# Designing a nanobody against a CENP-V/GFA domain protein

An arginine, its long side chain tipped with positive charge, stands out on one strand of this CENP-V/GFA domain-containing protein from Pseudomonadota. Beside it lie a lysine and a patch of aromatic residues, threonines and prolines. All structures and binding changes described here were computed, not measured.

Target sequence: MPAPLSGSCLCGAIRYTIGAPVTELRACHCKHCQKSSGAGGSVNAMMPSSAFTITQGTPKRFDVKADSGRSLCRYFCVDCGSPIYSHRATTPETVSVRIGTVDNAGDMKITGNIWTRSARPWATIGPETKQFPGQPDAPPAR

Starting nanobody: QVQLVETGGGLVQPGGSLRLSCTASGFDFSDFFMTWYRQAPGKQRELVAVIDGYDGYTNYTDSVRGRFTISRDNTKNMVYLQMNSLKPEDTAVYYCNVLLHRSWGQGTQVTVSS

Computed backbone of the complex, before any changes:
């Protein structure tokens, strides 16, 4: 999907733009993503923080601690609950956008599935996608 | 609504120091990573430094690492940039911001020349 893209939470209090093309999405099936979405996992677009801009509102932060003591910083709309984005506390220059909040998905598709070992019985995982039982080796970077 | 006011810029000789300040309002300050950006004439705005509001974790672009120090005071909603060993290539308008937000203040001019 060509840039620029826009998105929002359910109630419209939080709005954003994406200044880079998005076509490839990653589904995460880990237990944290199951609980944070309520939908068996999350679908995310990874991008440099320079490509993602909050244009309206200020989301609320909730951290999920890793065993190492540094956290995944998750941001959501306090008014309607929509998750918007997250980033690792140690790599704020890369953001994971909850792409289900985007206004127009166009030709976006899931190309990778991570944490498949904890996928719910109802999960649909395309056989053509890259599949990882846990976390992939290299972090996304642009 | 996010509001940001930068101060502390000025004219300084190479090798000198300046301390920039940023007053932030209109959001839950401690929840957010705060940033300093700079924009030299004819160049794109570039990230200089970032600081976490929860534990003070910091990171810097390579060209300023070891010379610049970002800090914050959550009780005053203030962000600082201590700039040491200034070079002519540090000449720019400096902006503070909330990570991932587009609300820019007026910035503060830093000029390093002999």
């Amino acid at each position: 999907m060509p840039a620029p893209l826009s998105g929002s939470c359910l109630c419209g209090a939080i709005r954003y733009t994406i200044g880079a093309p998005v076509t490839e999405l990653r589904a995460c099936h880990c237990k944290h993503c199951q609980k944070s979405s309520g939908a068996g996992g999350s679908v995310n677009a990874m991008m440099p923080s320079s490509a993602f801009t909050i244009t309206q509102g200020t989301p609320k932060r909730f951290d999920v601690k890793a065993d190492s003591g540094r956290s995944l910083c998750r941001y959501f709309c306090v008014d309607c609950g929509s998750p918007i984005y997250s980033h690792r506390a140690t790599t704020p220059e890369t953001v994971s956008v909850r792409i289900g909040t985007v206004d127009n998905a166009g030709d976006m598709k899931i190309t990778g599935n991570i944490w498949t070992r904890s996928a719910r019985p109802w999960a649909t995982i395309g056989p053509e996608t890259k599949q990882f039982p846990g976390q992939p080796d290299a972090p996304p970077a642009r | 609504q996010v509001q940001l006011v930068e101060t502390g810029g000025g004219l300084v000789q190479p090798g000198g120091s300046l301390r920039l300040s940023c007053t932030a309002s209109g959001f839950d300050f401690s929840d957010f990573f705060m940033t300093w950006y700079r924009q030299a004439p004819g160049k794109q705005r570039e990230l200089v430094a970032v600081i976490d509001g929860y534990d003070g974790y910091t990171n810097y672009t390579d060209s300023v690492r070891g010379r610049f120090t970002i800090s914050r005071d959550n009780t005053k909603n203030m962000v600082y940039l201590q700039m040491n060993s200034l070079k002519p290539e540090d000449t720019a308008v400096y902006y503070c911001n909330v990570l991932l937000h587009r609300s820019w203040g007026q910035g503060t001019q830093v000029t390093v020349s002999s």

Numbering is sequential along each chain, with no antibody scheme. Every edit was made in the binder, and each mutant was compared with the reference, the best design up to that point.

## 1. Positions 32 and 101

Phenylalanine 32 to valine with histidine 101 to tyrosine was computed to be strongly negative for binding. In the reference, Phe32 of CDR1 lay against the target's Thr58, Pro59 and Tyr75, and His101 of CDR3 touched target Ile54. The mutant could not be placed reliably, and neither edit could be singled out.

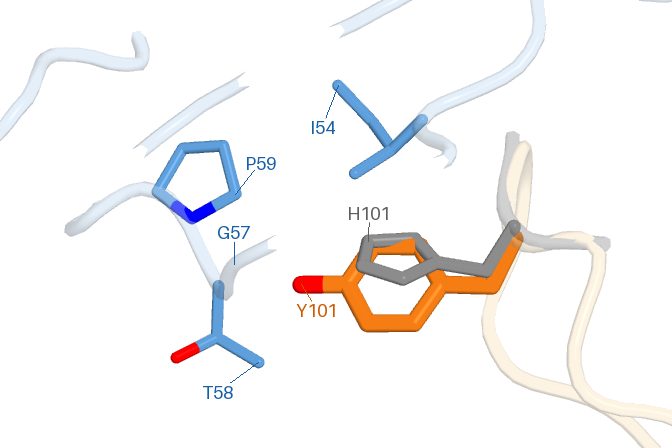
Histidine 101 to tyrosine near target Ile54 and Gly57, with the old side chain gray, the new one orange and target residues blue. The close-ups each come from a single predicted structure, whose polar contacts are dashed; the text counts only contacts that most of the models share.

## 2. Positions 33 and 57

The mutant combining phenylalanine 33 to leucine and tyrosine 57 to arginine was expected to bind far less avidly than the reference. Phe33 had nestled among the target's Cys73, His87, Ala89 and Pro92, while Tyr57 of CDR2 had hydrogen-bonded to the backbone of target Thr90. No dependable pose emerged, perhaps because two flat packing surfaces disappeared together.

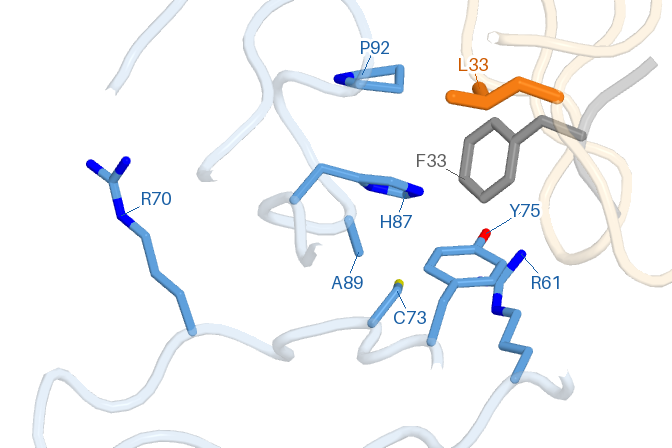
Phenylalanine 33 to leucine beside target Cys73, His87, Ala89 and Pro92.

## 3. Position 100

The binder bearing leucine 100 to proline underperformed the reference in prediction. Leu100 had rested on the target's Ser49, Phe52 and Tyr85 and formed a backbone-to-backbone hydrogen bond with target Ile54. Proline lacks an amide hydrogen and constrains the chain, which may explain why the mutant's placement was uncertain.

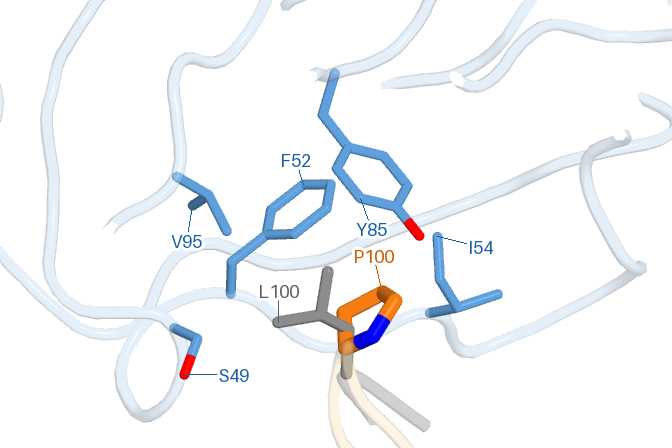
Leucine 100 to proline near target Phe52, Ile54 and Tyr85.

## 4. Position 57

Tyrosine 57 to glutamate was computed to be negative for binding. Glutamate made no lasting target contact, so the loss of the tyrosine's packing and hydrogen bond at target Thr90 was the likely cause.

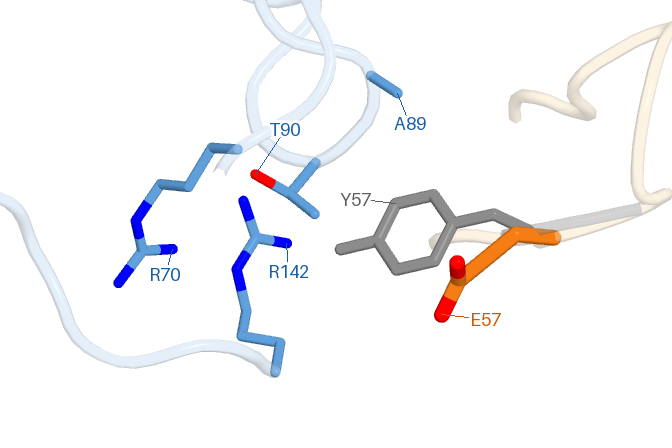
Tyrosine 57 to glutamate near target Ala89 and Thr90.

## 5. Positions 31 and 33

With aspartate 31 to asparagine and phenylalanine 33 to valine, the mutant was expected to bind much less avidly. Asp31 had formed a salt bridge with target Lys60 and backbone hydrogen bonds with target Arg61 and Tyr75. The mutant had no trustworthy pose; the missing charge, the missing ring or both could have been responsible.

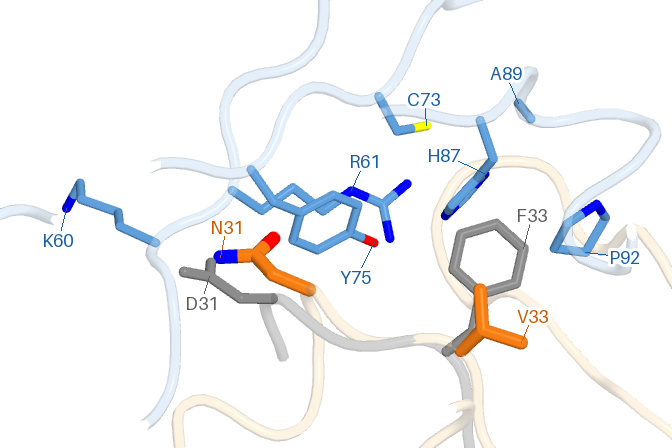
Aspartate 31 to asparagine and phenylalanine 33 to valine, with target Lys60, Arg61 and His87.

## 6. Positions 31 and 55

The binder bearing aspartate 31 to glutamate and aspartate 55 to isoleucine fell far below the reference in predicted binding. Its orientation was unresolved. Glutamate kept the charge but may have been too long for the arrangement around target Lys60. Asp55, in CDR2, had made no stable target contact, although an indirect effect remained possible.

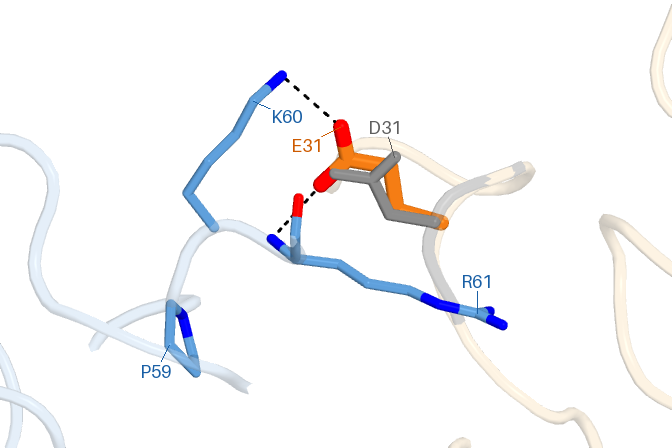
Aspartate 31 to glutamate beside target Pro59, Lys60 and Arg61.

## 7. Position 32

Phenylalanine 32 to histidine was computed to be positive for binding, and this mutant became the reference. Histidine still packed against target Tyr75 and, in place of the packing on target Thr58 and Pro59, hydrogen-bonded to the Pro59 backbone. The binder's Leu100 also reached target Val95. A ring with polar nitrogens apparently suited a spot offering both an aromatic neighbor and an available backbone group.

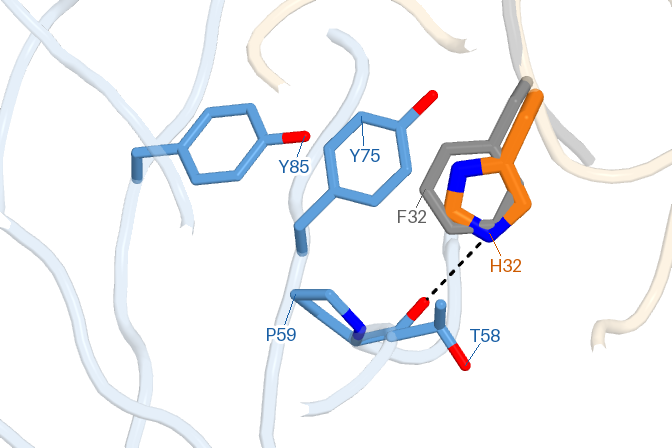
Phenylalanine 32 to histidine among target Thr58, Pro59 and Tyr75.

## 8. Positions 32 and 57

The mutant combining histidine 32 to phenylalanine and tyrosine 57 to arginine was expected to bind less avidly. The reversion removed the hydrogen bond to target Pro59, and the binder's Leu100 lost target Val95. Arg57 still touched target Thr90 but lacked the tyrosine's hydrogen bond and its contact with target Pro92. Given mutant 7, the reversion probably explained at least part of the decline.

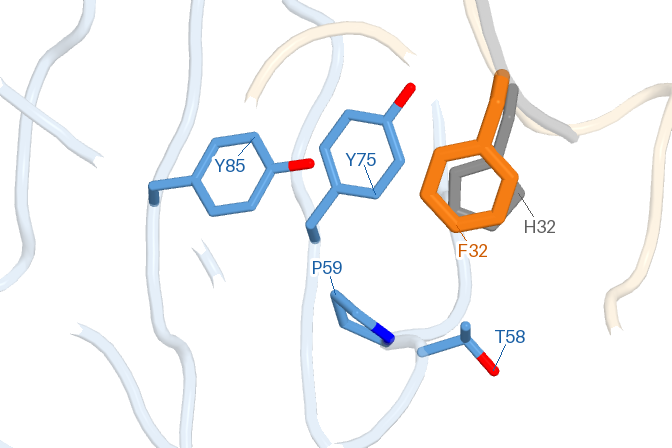
Histidine 32 to phenylalanine near target Pro59 and Tyr75.

## 9. Positions 99 and 100

The binder bearing leucine 99 to phenylalanine and leucine 100 to isoleucine greatly underperformed the reference in prediction. Leu99 had only grazed the target's His87 and Pro92, whereas Phe99 packed against its Ser49 and Pro92. Ile100 kept the backbone bond to target Ile54 but exchanged target Val95 for Thr53. These modest shifts did not readily explain so large a decline.

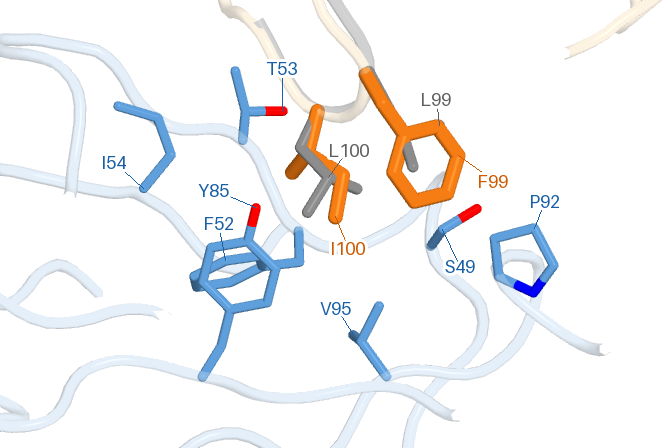
Leucine 99 to phenylalanine and leucine 100 to isoleucine, with target Ser49, Phe52, Pro92 and Val95.

## 10. Positions 100 and 102

Leucine 100 to lysine with arginine 102 to lysine was computed to be strongly negative for binding. No reliable pose was found. Arg102 of CDR3 had touched target Thr53, and its replacement conserved the charge. Lys100 seemed the likelier problem, since it would bring a charge to the largely nonpolar patch around target Phe52 and Val95.

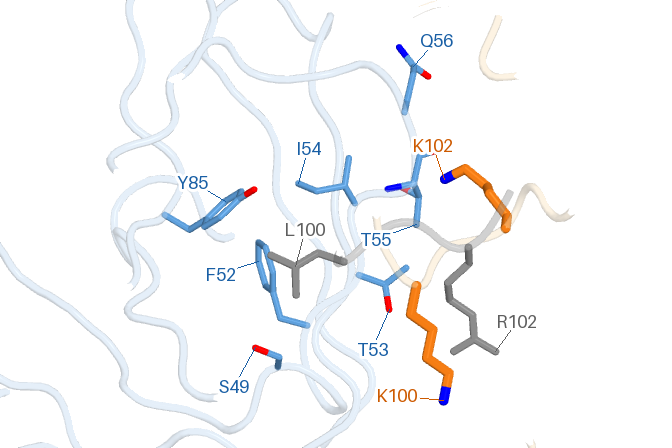
Leucine 100 to lysine and arginine 102 to lysine, laid onto the reference pose near target Phe52, Thr53 and Tyr85.

## 11. Positions 33 and 102

With phenylalanine 33 to alanine and arginine 102 to aspartate, the mutant was expected to bind far less avidly. Its placement was again uncertain. A methyl group could hardly fill the ring's space between target Cys73, His87 and Pro92, but the charge reversal near target Thr53 may also have contributed.

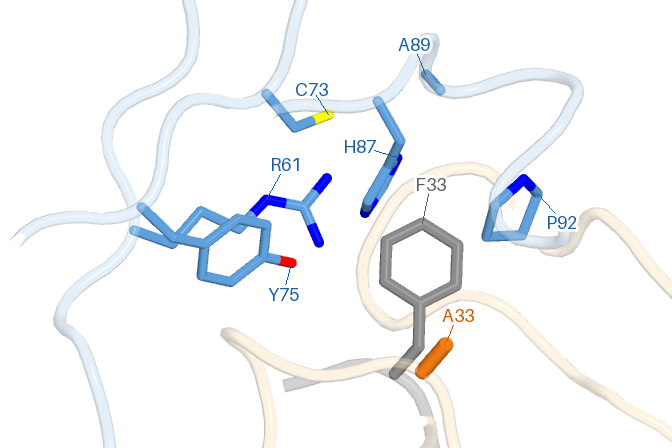
Phenylalanine 33 to alanine among target Cys73, His87 and Pro92.

## 12. Positions 55 and 99

The binder bearing aspartate 55 to serine and leucine 99 to phenylalanine outperformed the reference in prediction, and both edits were carried forward. Ser55, like the aspartate, made no persistent target contact. Phe99 replaced a glancing touch with packing on target Ser49 and Pro92, and the binder's Arg102 gained target Thr55. The larger ring plausibly filled spare room, though its effect was not isolated. Its presence here cast suspicion on Ile100, which branches close to the backbone, in mutant 9.

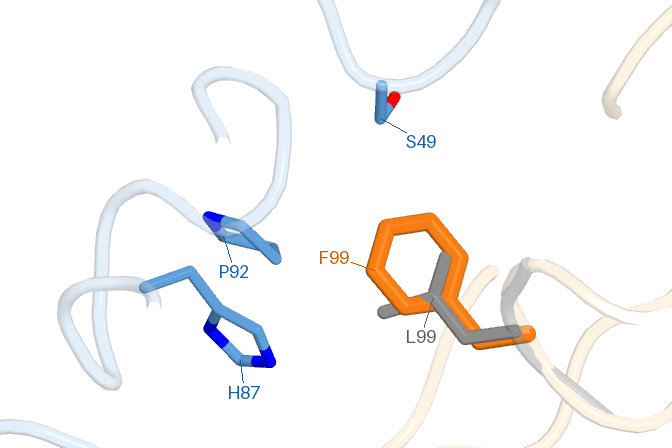
Leucine 99 to phenylalanine near target Ser49, His87 and Pro92.

## 13. Positions 31 and 57

Aspartate 31 to asparagine with tyrosine 57 to alanine was computed to be negative for binding. Asn31 hydrogen-bonded to the backbone of target Pro59 and Arg61 but could not form the salt bridge with target Lys60. Ala57 lost hold of target Thr90 and Pro92. Elsewhere, the binder's His32 left target Tyr75 while its Phe33 gained target Arg61. Either edit could have caused the decline.

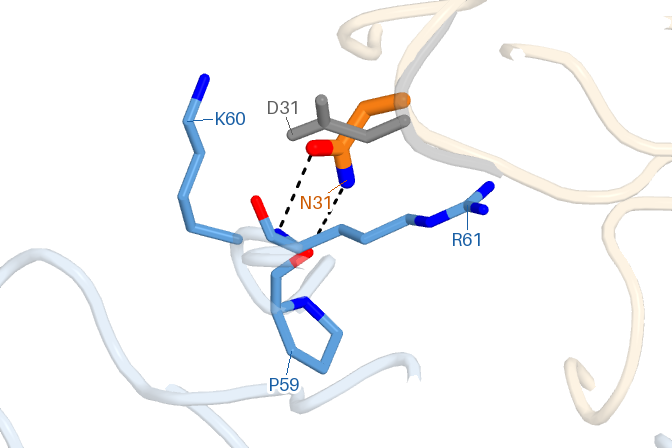
Aspartate 31 to asparagine beside target Pro59, Lys60 and Arg61.

## 14. Positions 54 and 102

The mutant combining tyrosine 54 to leucine and arginine 102 to asparagine was expected to bind more avidly, and it became the reference. Leu54 of CDR2 kept the packing on target Arg61 but gave up target Asp63. Asn102 kept target Thr53 but gave up Thr55. Both new side chains touched less of the target, so the contacts did not explain the gain.

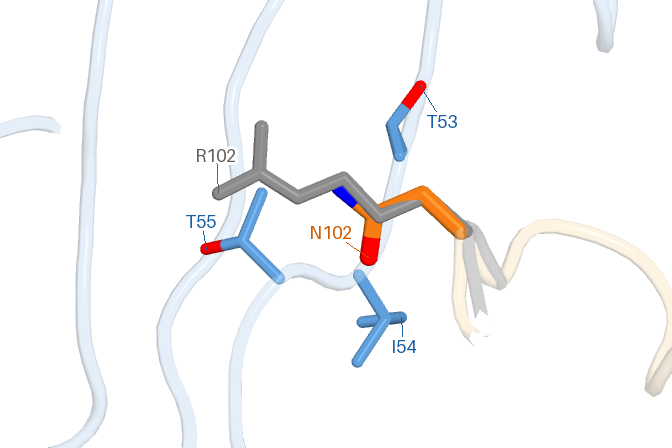
Arginine 102 to asparagine near target Thr53, Ile54 and Thr55.

## 15. Positions 52 and 57

The binder bearing aspartate 52 to phenylalanine and tyrosine 57 to lysine fell well below the reference in predicted binding, a large decline. It could not be positioned with confidence. Asp52 of CDR2 had formed a salt bridge with target Arg61, and Tyr57 had covered target Thr90 and Pro92. Removing an acid and adding a base near that arginine probably worked against binding.

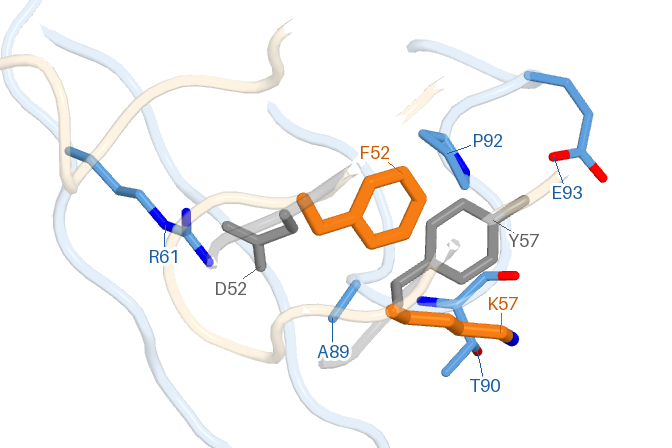
Aspartate 52 to phenylalanine and tyrosine 57 to lysine, laid onto the reference pose near target Arg61, Thr90 and Pro92.

## 16. Positions 31 and 102

Aspartate 31 to tyrosine with asparagine 102 to glutamine was computed to be strongly negative for binding. Tyr31 held on to target Arg61 but lost target Lys60 and Tyr75, while Gln102 added target Thr55. The binder's His32 also lost Tyr75, and its His101 traded a hydrogen bond to the target's Gly57 backbone for packing on Thr58. The broken salt bridge with Lys60 was a plausible cause, though not an isolated one.

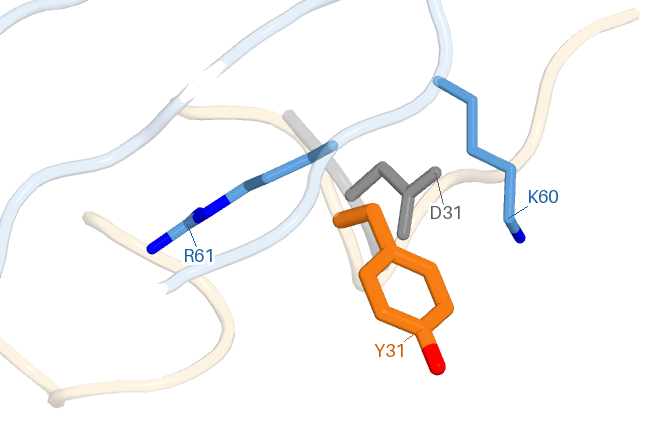
Aspartate 31 to tyrosine beside target Lys60 and Arg61.

## What the target wants from a binder

Mutant 14 was the best overall, with a confidently modelled interface and predicted binding far better than at the start. It carried His32, Leu54, Ser55, Phe99 and Asn102.

Final nanobody: QVQLVETGGGLVQPGGSLRLSCTASGFDFSDHFMTWYRQAPGKQRELVAVIDGLSGYTNYTDSVRGRFTISRDNTKNMVYLQMNSLKPEDTAVYYCNVFLHNSWGQGTQVTVSS

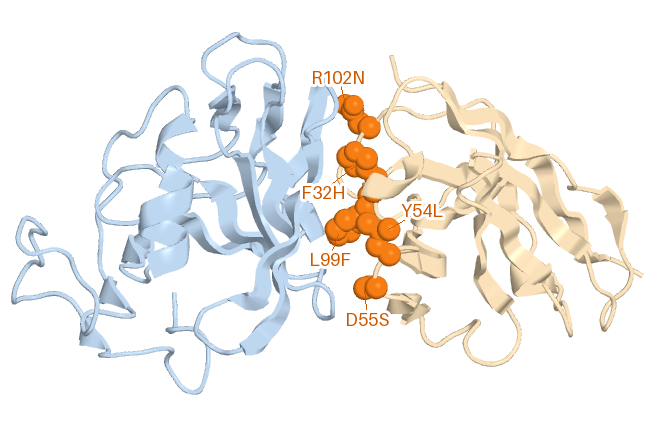
The final complex, with the target pale blue, the binder pale orange and side chains that differ from the start as orange spheres.

The predictions favored short acidic side chains facing the target's basic pair: binder Asp31 for Lys60 and Asp52 for Arg61. Binder Asp28 also paired with Lys60 but was never varied. At binder position 32, they preferred histidine, which could both pack on target Tyr75 and hydrogen-bond to the Pro59 backbone.

Aromatic rings at binder positions 33, 57 and 99 surrounded target Pro92. Binder Leu100 occupied the patch formed by target Phe52, Tyr85 and Val95 while its backbone paired with Ile54. Binder positions 54, 55 and 102 accepted smaller, uncharged residues.

The predictions argued against proline at binder position 100 and glutamate at 57, each tested alone. On the weaker evidence of paired edits, they also discouraged shrinking Phe33, replacing Asp31 or Asp52, making other substitutions for Tyr57, and exchanging Leu100 for lysine or even isoleucine.